Interviewer: A methionine on one of the target's strands lies against a cluster of aromatic side chains from our nanobody. The target is a phage head-tail adaptor from Hyphomicrobiales.

Target sequence: MRGAVPPVGTLRDRVQLQRRDMALMPDGGHETLFLPITSVWARVRSRSARIMREGDGRAATSTHAVVLRFRKDLKPGDRIVYRGRALEIVEAEDLNGRRAYLSCLCAETAMVG

Starting nanobody: EVQVVESGGGLVQPGGSLRLSCAASGFTVPFSELNVGWYRQAPGNQHERVAIIFKSGDTVYPDSVKGRFTISRDNAKNTGYLQMNSLKSEDTAVYYCATIDIENHRIKGAYWGQGTQVTVSS

This is the structural model for those sequences.
Amino acid sequence: MRGAVPPVGTLRDRVQLQRRDMALMPDGGHETLFLPITSVWARVRSRSARIMREGDGRAATSTHAVVLRFRKDLKPGDRIVYRGRALEIVEAEDLNGRRAYLSCLCAETAMVG
Amino acid sequence: EVQVVESGGGLVQPGGSLRLSCAASGFTVPFSELNVGWYRQAPGNQHERVAIIFKSGDTVYPDSVKGRFTISRDNAKNTGYLQMNSLKSEDTAVYYCATIDIENHRIKGAYWGQGTQVTVSS
């Protein structure tokens, strides 16, 4: 579990949730597209960059923690847009296992799609 | 069935402007329910998306063209547009229009034109 349950009324940041998907290009390559899902209220906090390891041994960095009401449809690789900034979800977890809040550790990336 | 035809390409000097058009026909859904993307490919490179306009009206641009390119659409004419200003030699490429059918937040299909050549040369 990462982070405490936010105090009542602290989900005051407006964010857009986006799903990552892939399109087949005419040349056989793949194009990543981030598809708008919806906008929700969240708590966005900037953090010092934190090193996380991925399953392939590469280090990953998270730069933001985003807490929102619980939902099942966000996965690593999906994106949260906050004030024009792209925050790629590195990890999403049910905060305290109560299906009330979702805690997302995010890495800021370039806005490419 | 679905046809996508680009036009408006050509030769232009650096700093110049071009407006590309994307005429789409033959859809099983209204054009207003499709999303329009503009892509480019220079020789030896992968395709790069340079603009997308979602059916909601939201637009996205990469930093390489932001502020210079503007995507728009006219749903009554079944046409998408790409206004390209302040053109640079590195914008030289074949430009492709895509109409993208998205349902339930997943790509269901993409329909591509044959491309139109844009050449920026002094």

How do they meet?

Designer: That methionine is target M25, met by binder Y39, H47 and W112, while CDR2 and CDR3 cover nearby strand residues. Numbering runs sequentially along each chain, without an antibody scheme. The structures, and every verdict on whether binding rises, falls or holds, are computed rather than measured.

Interviewer: Is the R106->D candidate a stronger binder than the start?

Designer: No, it is predicted to be far weaker. In CDR3, R106 rests on target R19, lies near target K75 and hydrogen-bonds to the backbone of target R20. Aspartate might seem suited to those positive neighbours, but it yields no reliable pose, so the cause is unclear.

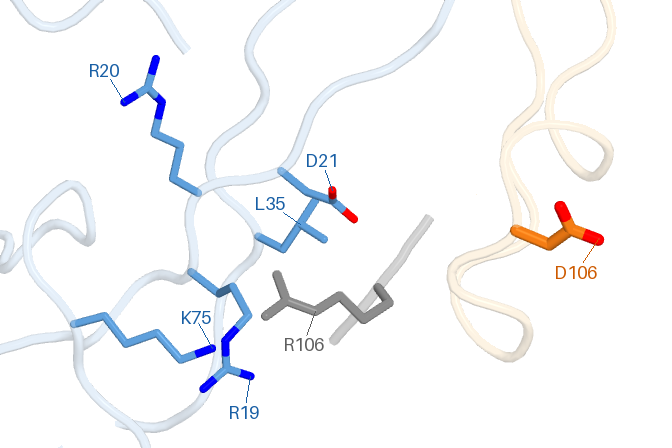
R106->D laid onto the earlier pose, with the old side chain gray, the new one orange, and target residues including R19, R20 and K75 blue. The close-ups each come from a single predicted structure, whose polar contacts are dashed; only those that persist from model to model count as bonds in the text.

Interviewer: Does the nanobody bind better with R106->K?

Designer: No, predicted binding is about the same. Lysine gives up arginine's contacts and only grazes target D21 and L35, which suggests those contacts are dispensable. The start remains our working design.

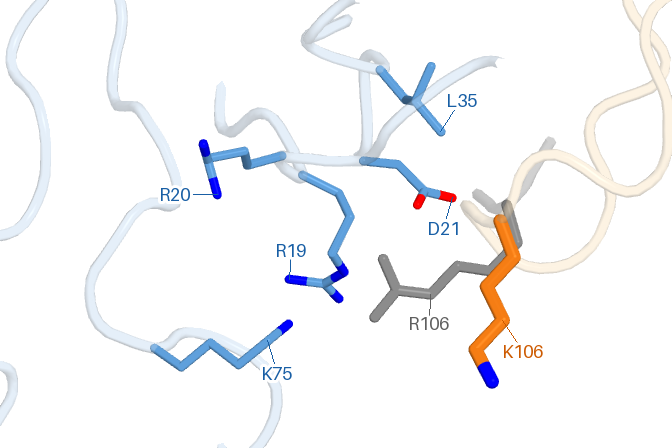
R106->K with target R19, R20, D21, L35 and K75.

Interviewer: Does I107->P make the association less stable?

Designer: Yes, far less stable in the model. This CDR3 isoleucine nestles against target D21, A23, L33 and L35, and its backbone hydrogen-bonds to D21. The candidate has no dependable pose. Proline lacks an amide hydrogen and constrains the backbone, so it may disrupt both bonding and packing.

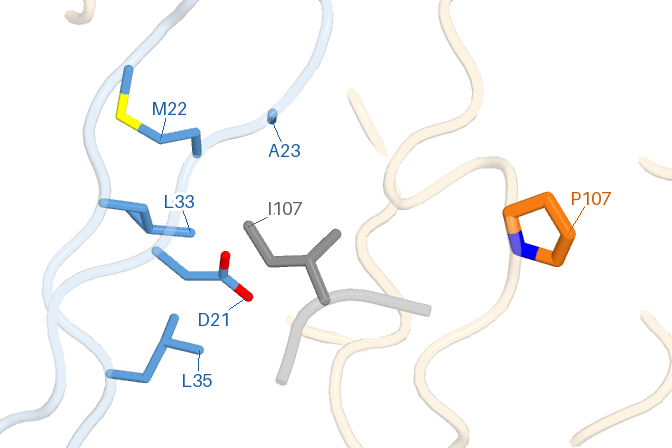
I107->P laid onto the earlier pose, with target D21, A23, L33 and L35.

Interviewer: Would F54->L hurt how the binder sticks?

Designer: Yes, it's predicted to hurt. F54 in CDR2 lies against target P36, and the leucine version cannot be placed with confidence. Aromatic rings stack well on proline, which leucine probably cannot imitate.

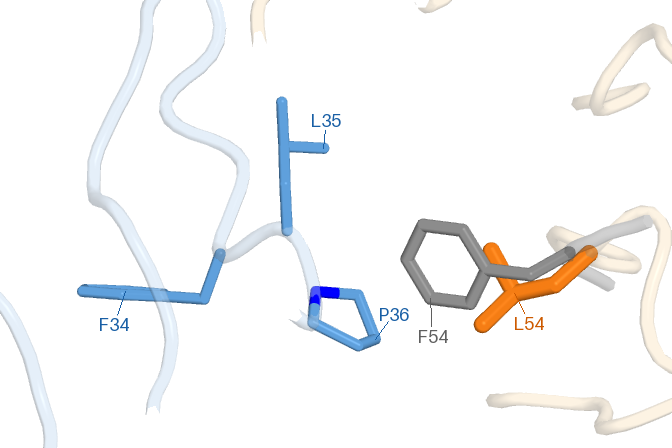
F54->L with target F34, L35 and P36.

Interviewer: Where does I107->W belong: stronger, weaker or unchanged?

Designer: Much weaker, by prediction, with no trustworthy pose. Tryptophan is hydrophobic too, but may be too bulky for isoleucine's place among target A23, L33 and L35.

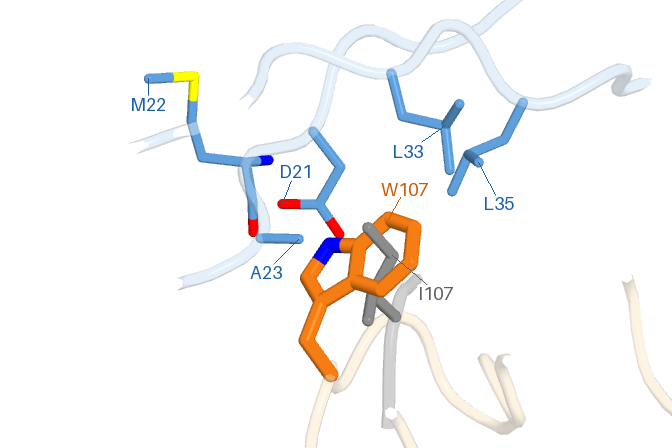
I107->W laid onto the earlier pose, with target D21, A23, L33 and L35.

Interviewer: Is R106->L stronger than the working design?

Designer: No, it is computed to be far weaker, and no clear pose shows what replaces arginine's contacts at target R19 and R20. Since lysine is tolerated while aspartate and leucine are not, the position may prefer a long, polar side chain.

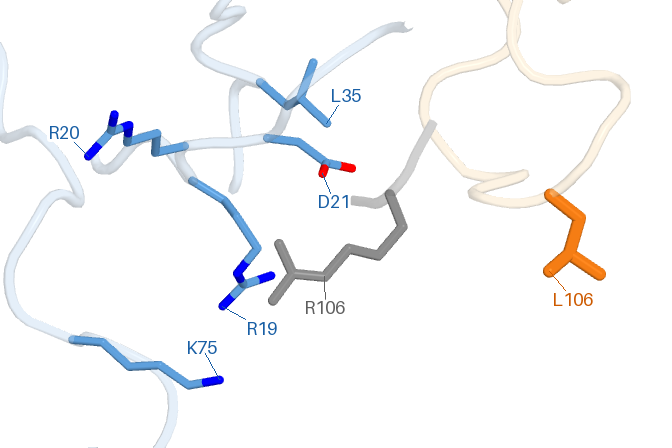
R106->L laid onto the earlier pose, with target R19, R20 and K75.

Interviewer: Does binding improve with S56->N?

Designer: Yes, predicted binding is better. This CDR2 serine has no lasting contact, whereas asparagine brushes target Q16 and P36. Elsewhere, binder Y39 gains a hydrogen bond to target E31. The longer reach may help the interface settle, and N56 joins the working design.

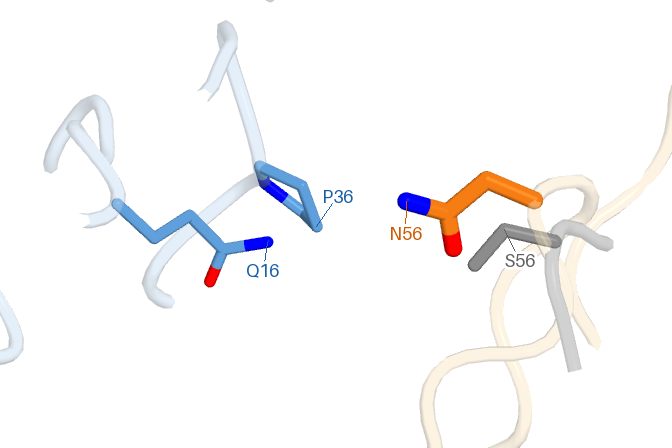
S56->N with target Q16 and P36.

Interviewer: Does N35->A destabilize the complex?

Designer: No, the modelled association becomes more stable. Neither residue at this CDR1 position touches the target consistently, so contacts don't explain the gain. The working design now carries A35 and N56.

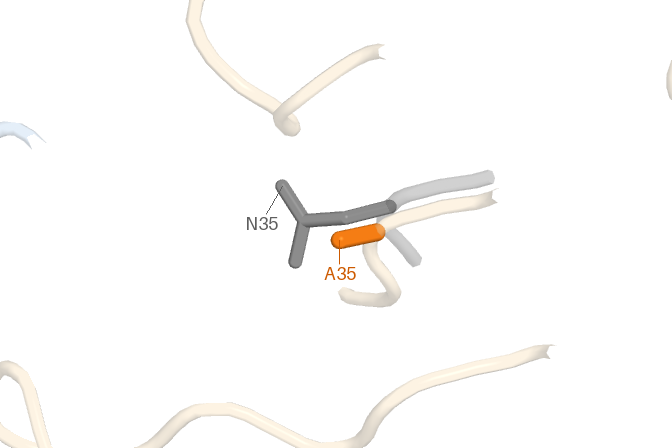
N35->A, with no target residue close enough to draw.

Interviewer: Would F54->L hurt on this background?

Designer: Yes, it's expected to hurt badly. Phenylalanine now covers target L35 as well as P36, and leucine gives no convincing pose. The broad ring may be needed to span both.

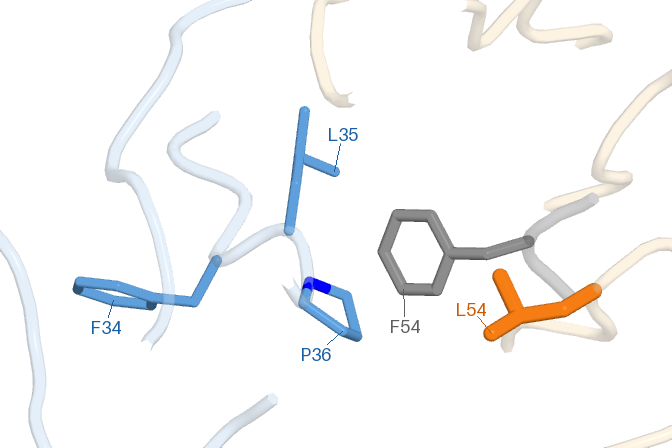
F54->L with target F34, L35 and P36.

Interviewer: How would you sort I52->L: stronger, weaker or no change?

Designer: No real change is predicted. I52 in CDR2 sits against target L33, which leucine only skims. Close packing here seems to matter little, and the working design keeps isoleucine.

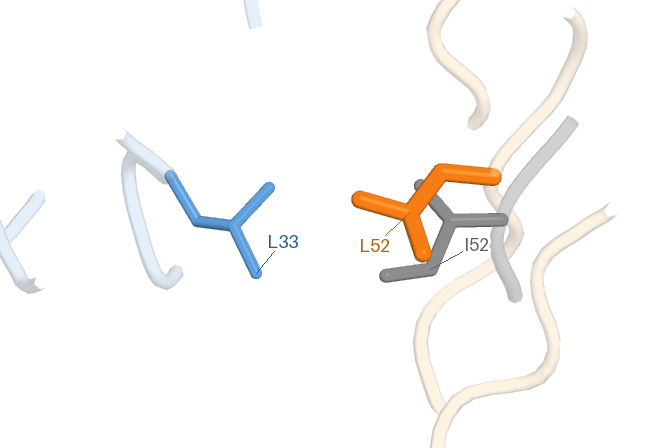
I52->L with target L33.

Interviewer: Is the H105->Y candidate a stronger binder?

Designer: No, it is modelled as equivalent. This CDR3 histidine leans on target R19 and I37. Tyrosine keeps both and adds packing on target P36, so either ring appears to serve. Binder H47 also picks up target P26, but the substitution is not carried forward.

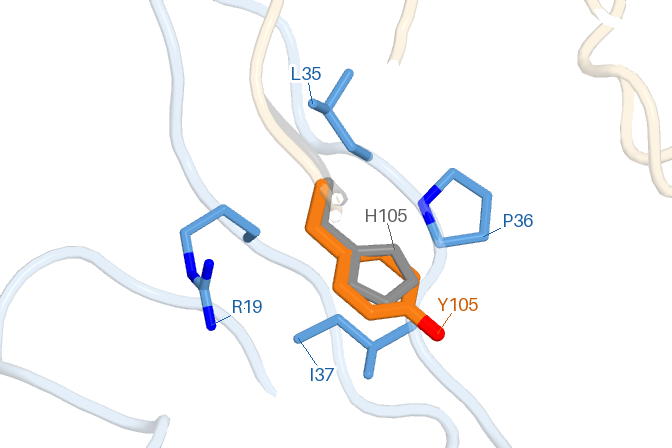
H105->Y with target R19, L35, P36 and I37.

Interviewer: Does the nanobody bind better with N104->E?

Designer: No, about the same by prediction. N104 in CDR3 makes only glancing contact with target R19. Glutamate could in principle pair with that arginine, but it finds no steady partner on the target. N104 stays.

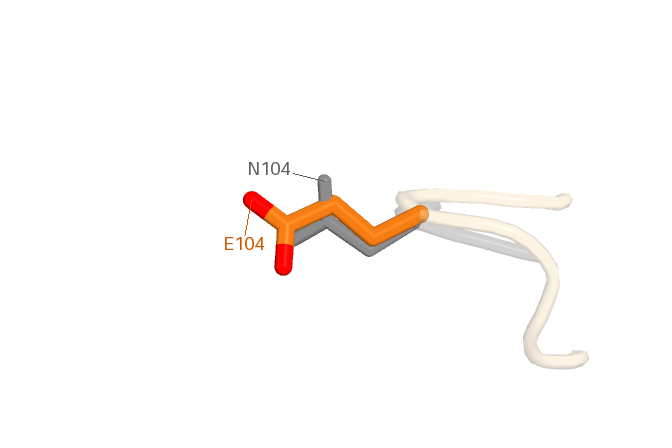
N104->E, with no target residue close enough to draw.

Interviewer: Does A110->F make the association less stable?

Designer: No, it is predicted to become more stable. Alanine at this CDR3 position has no consistent contact, while phenylalanine reaches target M25, P26 and E31. The ring plausibly extends the aromatic cover around the methionine. Binder N56 also settles onto target P36, and binder W112 onto target D27. F110 enters the working design.

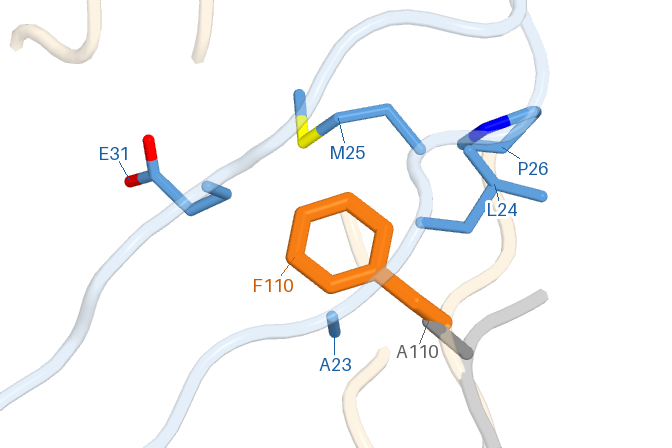
A110->F with target A23, L24, M25, P26 and E31.

Interviewer: Would I107->N hurt the binder's grip?

Designer: Yes, severely, according to the prediction. Asparagine keeps neither isoleucine's backbone bond to target D21 nor its packing. Binder I52, N56 and I102 also lose their holds on target L33, P36 and L35, respectively. Asparagine is similar in size, so its polarity is the likely problem on this greasy patch.

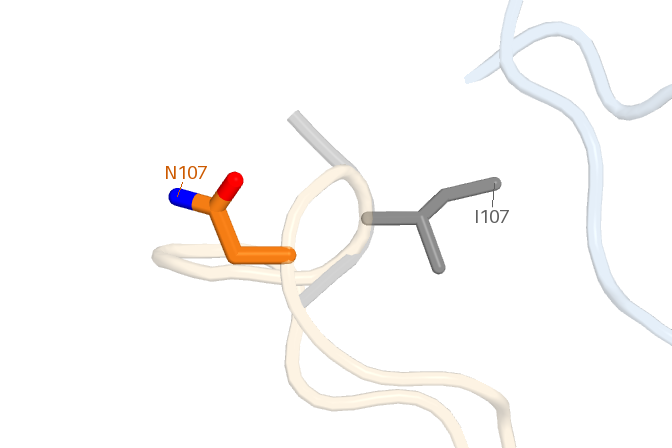
I107->N with the old binder laid onto the new pose and no target residue close enough to draw.

Interviewer: Which bin takes R106->Q: stronger, weaker or unchanged?

Designer: Essentially unchanged, as computed. In the working design, arginine now only grazes target D21 and L35, and glutamine does likewise. Binder H105 loses a hydrogen bond to the backbone of target P36 without evident cost. Positive charge seems unnecessary at 106, though R106 stays.

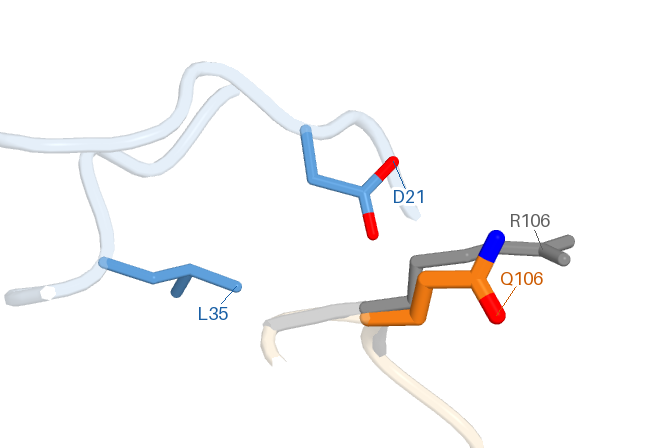
R106->Q with target D21 and L35.

Interviewer: Is I107->R stronger than the working design?

Designer: No, it is predicted to be far weaker, with no reliable pose. A long, charged side chain probably fits poorly where isoleucine meets target A23, L33 and L35, even with the target's acidic D21 nearby.

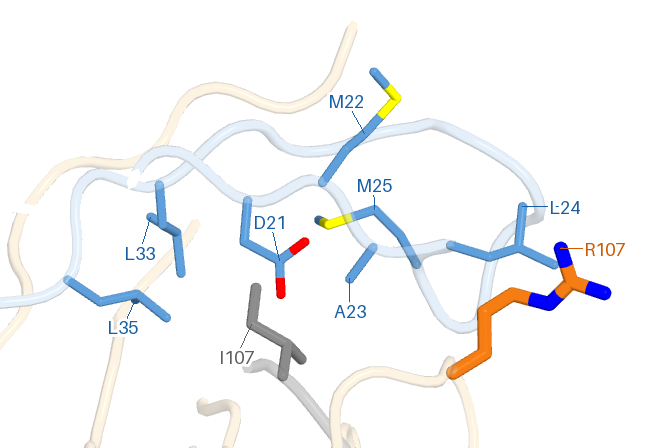
I107->R laid onto the earlier pose, with target D21, A23, L33 and L35.

Interviewer: With F110 present, does F54->L give better binding?

Designer: No, modelled binding is far worse. Phenylalanine rests on target L35 and P36, while leucine holds no steady contact. Binder N56 loses target P36, binder I107 loses target L35, and binder D58 loses its hydrogen bond to target Q16. The ring appears to support the contacts around it.

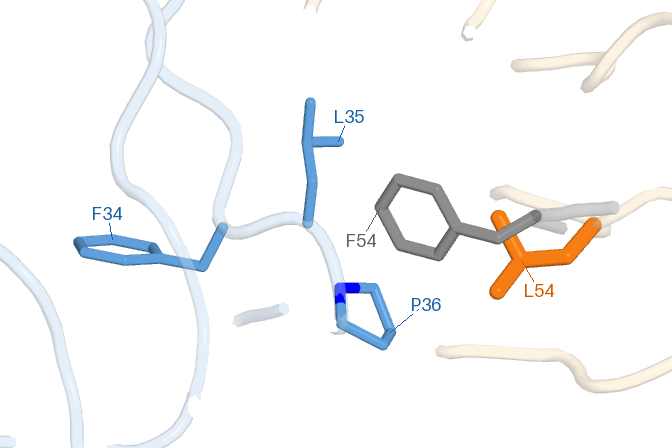
F54->L with target F34, L35 and P36.

Interviewer: Which design comes out best overall?

Designer: The one carrying N35->A/S56->N/A110->F. It is predicted to bind far better than the start, and its interface is modelled with confidence.

Its sequence: EVQVVESGGGLVQPGGSLRLSCAASGFTVPFSELAVGWYRQAPGNQHERVAIIFKNGDTVYPDSVKGRFTISRDNAKNTGYLQMNSLKSEDTAVYYCATIDIENHRIKGFYWGQGTQVTVSS

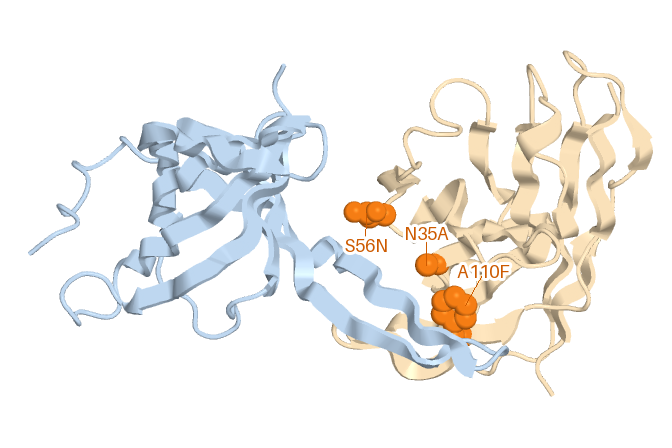
The whole final complex, with the target pale blue, the binder pale orange and the side chains that differ from the start as orange spheres.

Interviewer: So what does this target want from a binder?

Designer: The predictions favor well-fitted hydrophobic cover along its strands. That means isoleucine at binder 107 against target A23, L33 and L35, with its backbone bonded to D21. It also means phenylalanine at 54 over target L35 and P36, and another at 110, joining binder Y39, H47 and W112 around target M25. Polar contacts accompany that packing, including an untested salt bridge from binder R49 to target E31.

On the binder, asparagine is favored at 56 and, for unclear reasons, alanine at 35. Positions 52, 104 and 105 tolerate the substitutions tried, and 106 accepts arginine, lysine or glutamine. The predictions argue against aspartate or leucine at 106, leucine at 54, and proline, bulky, polar or charged replacements at 107.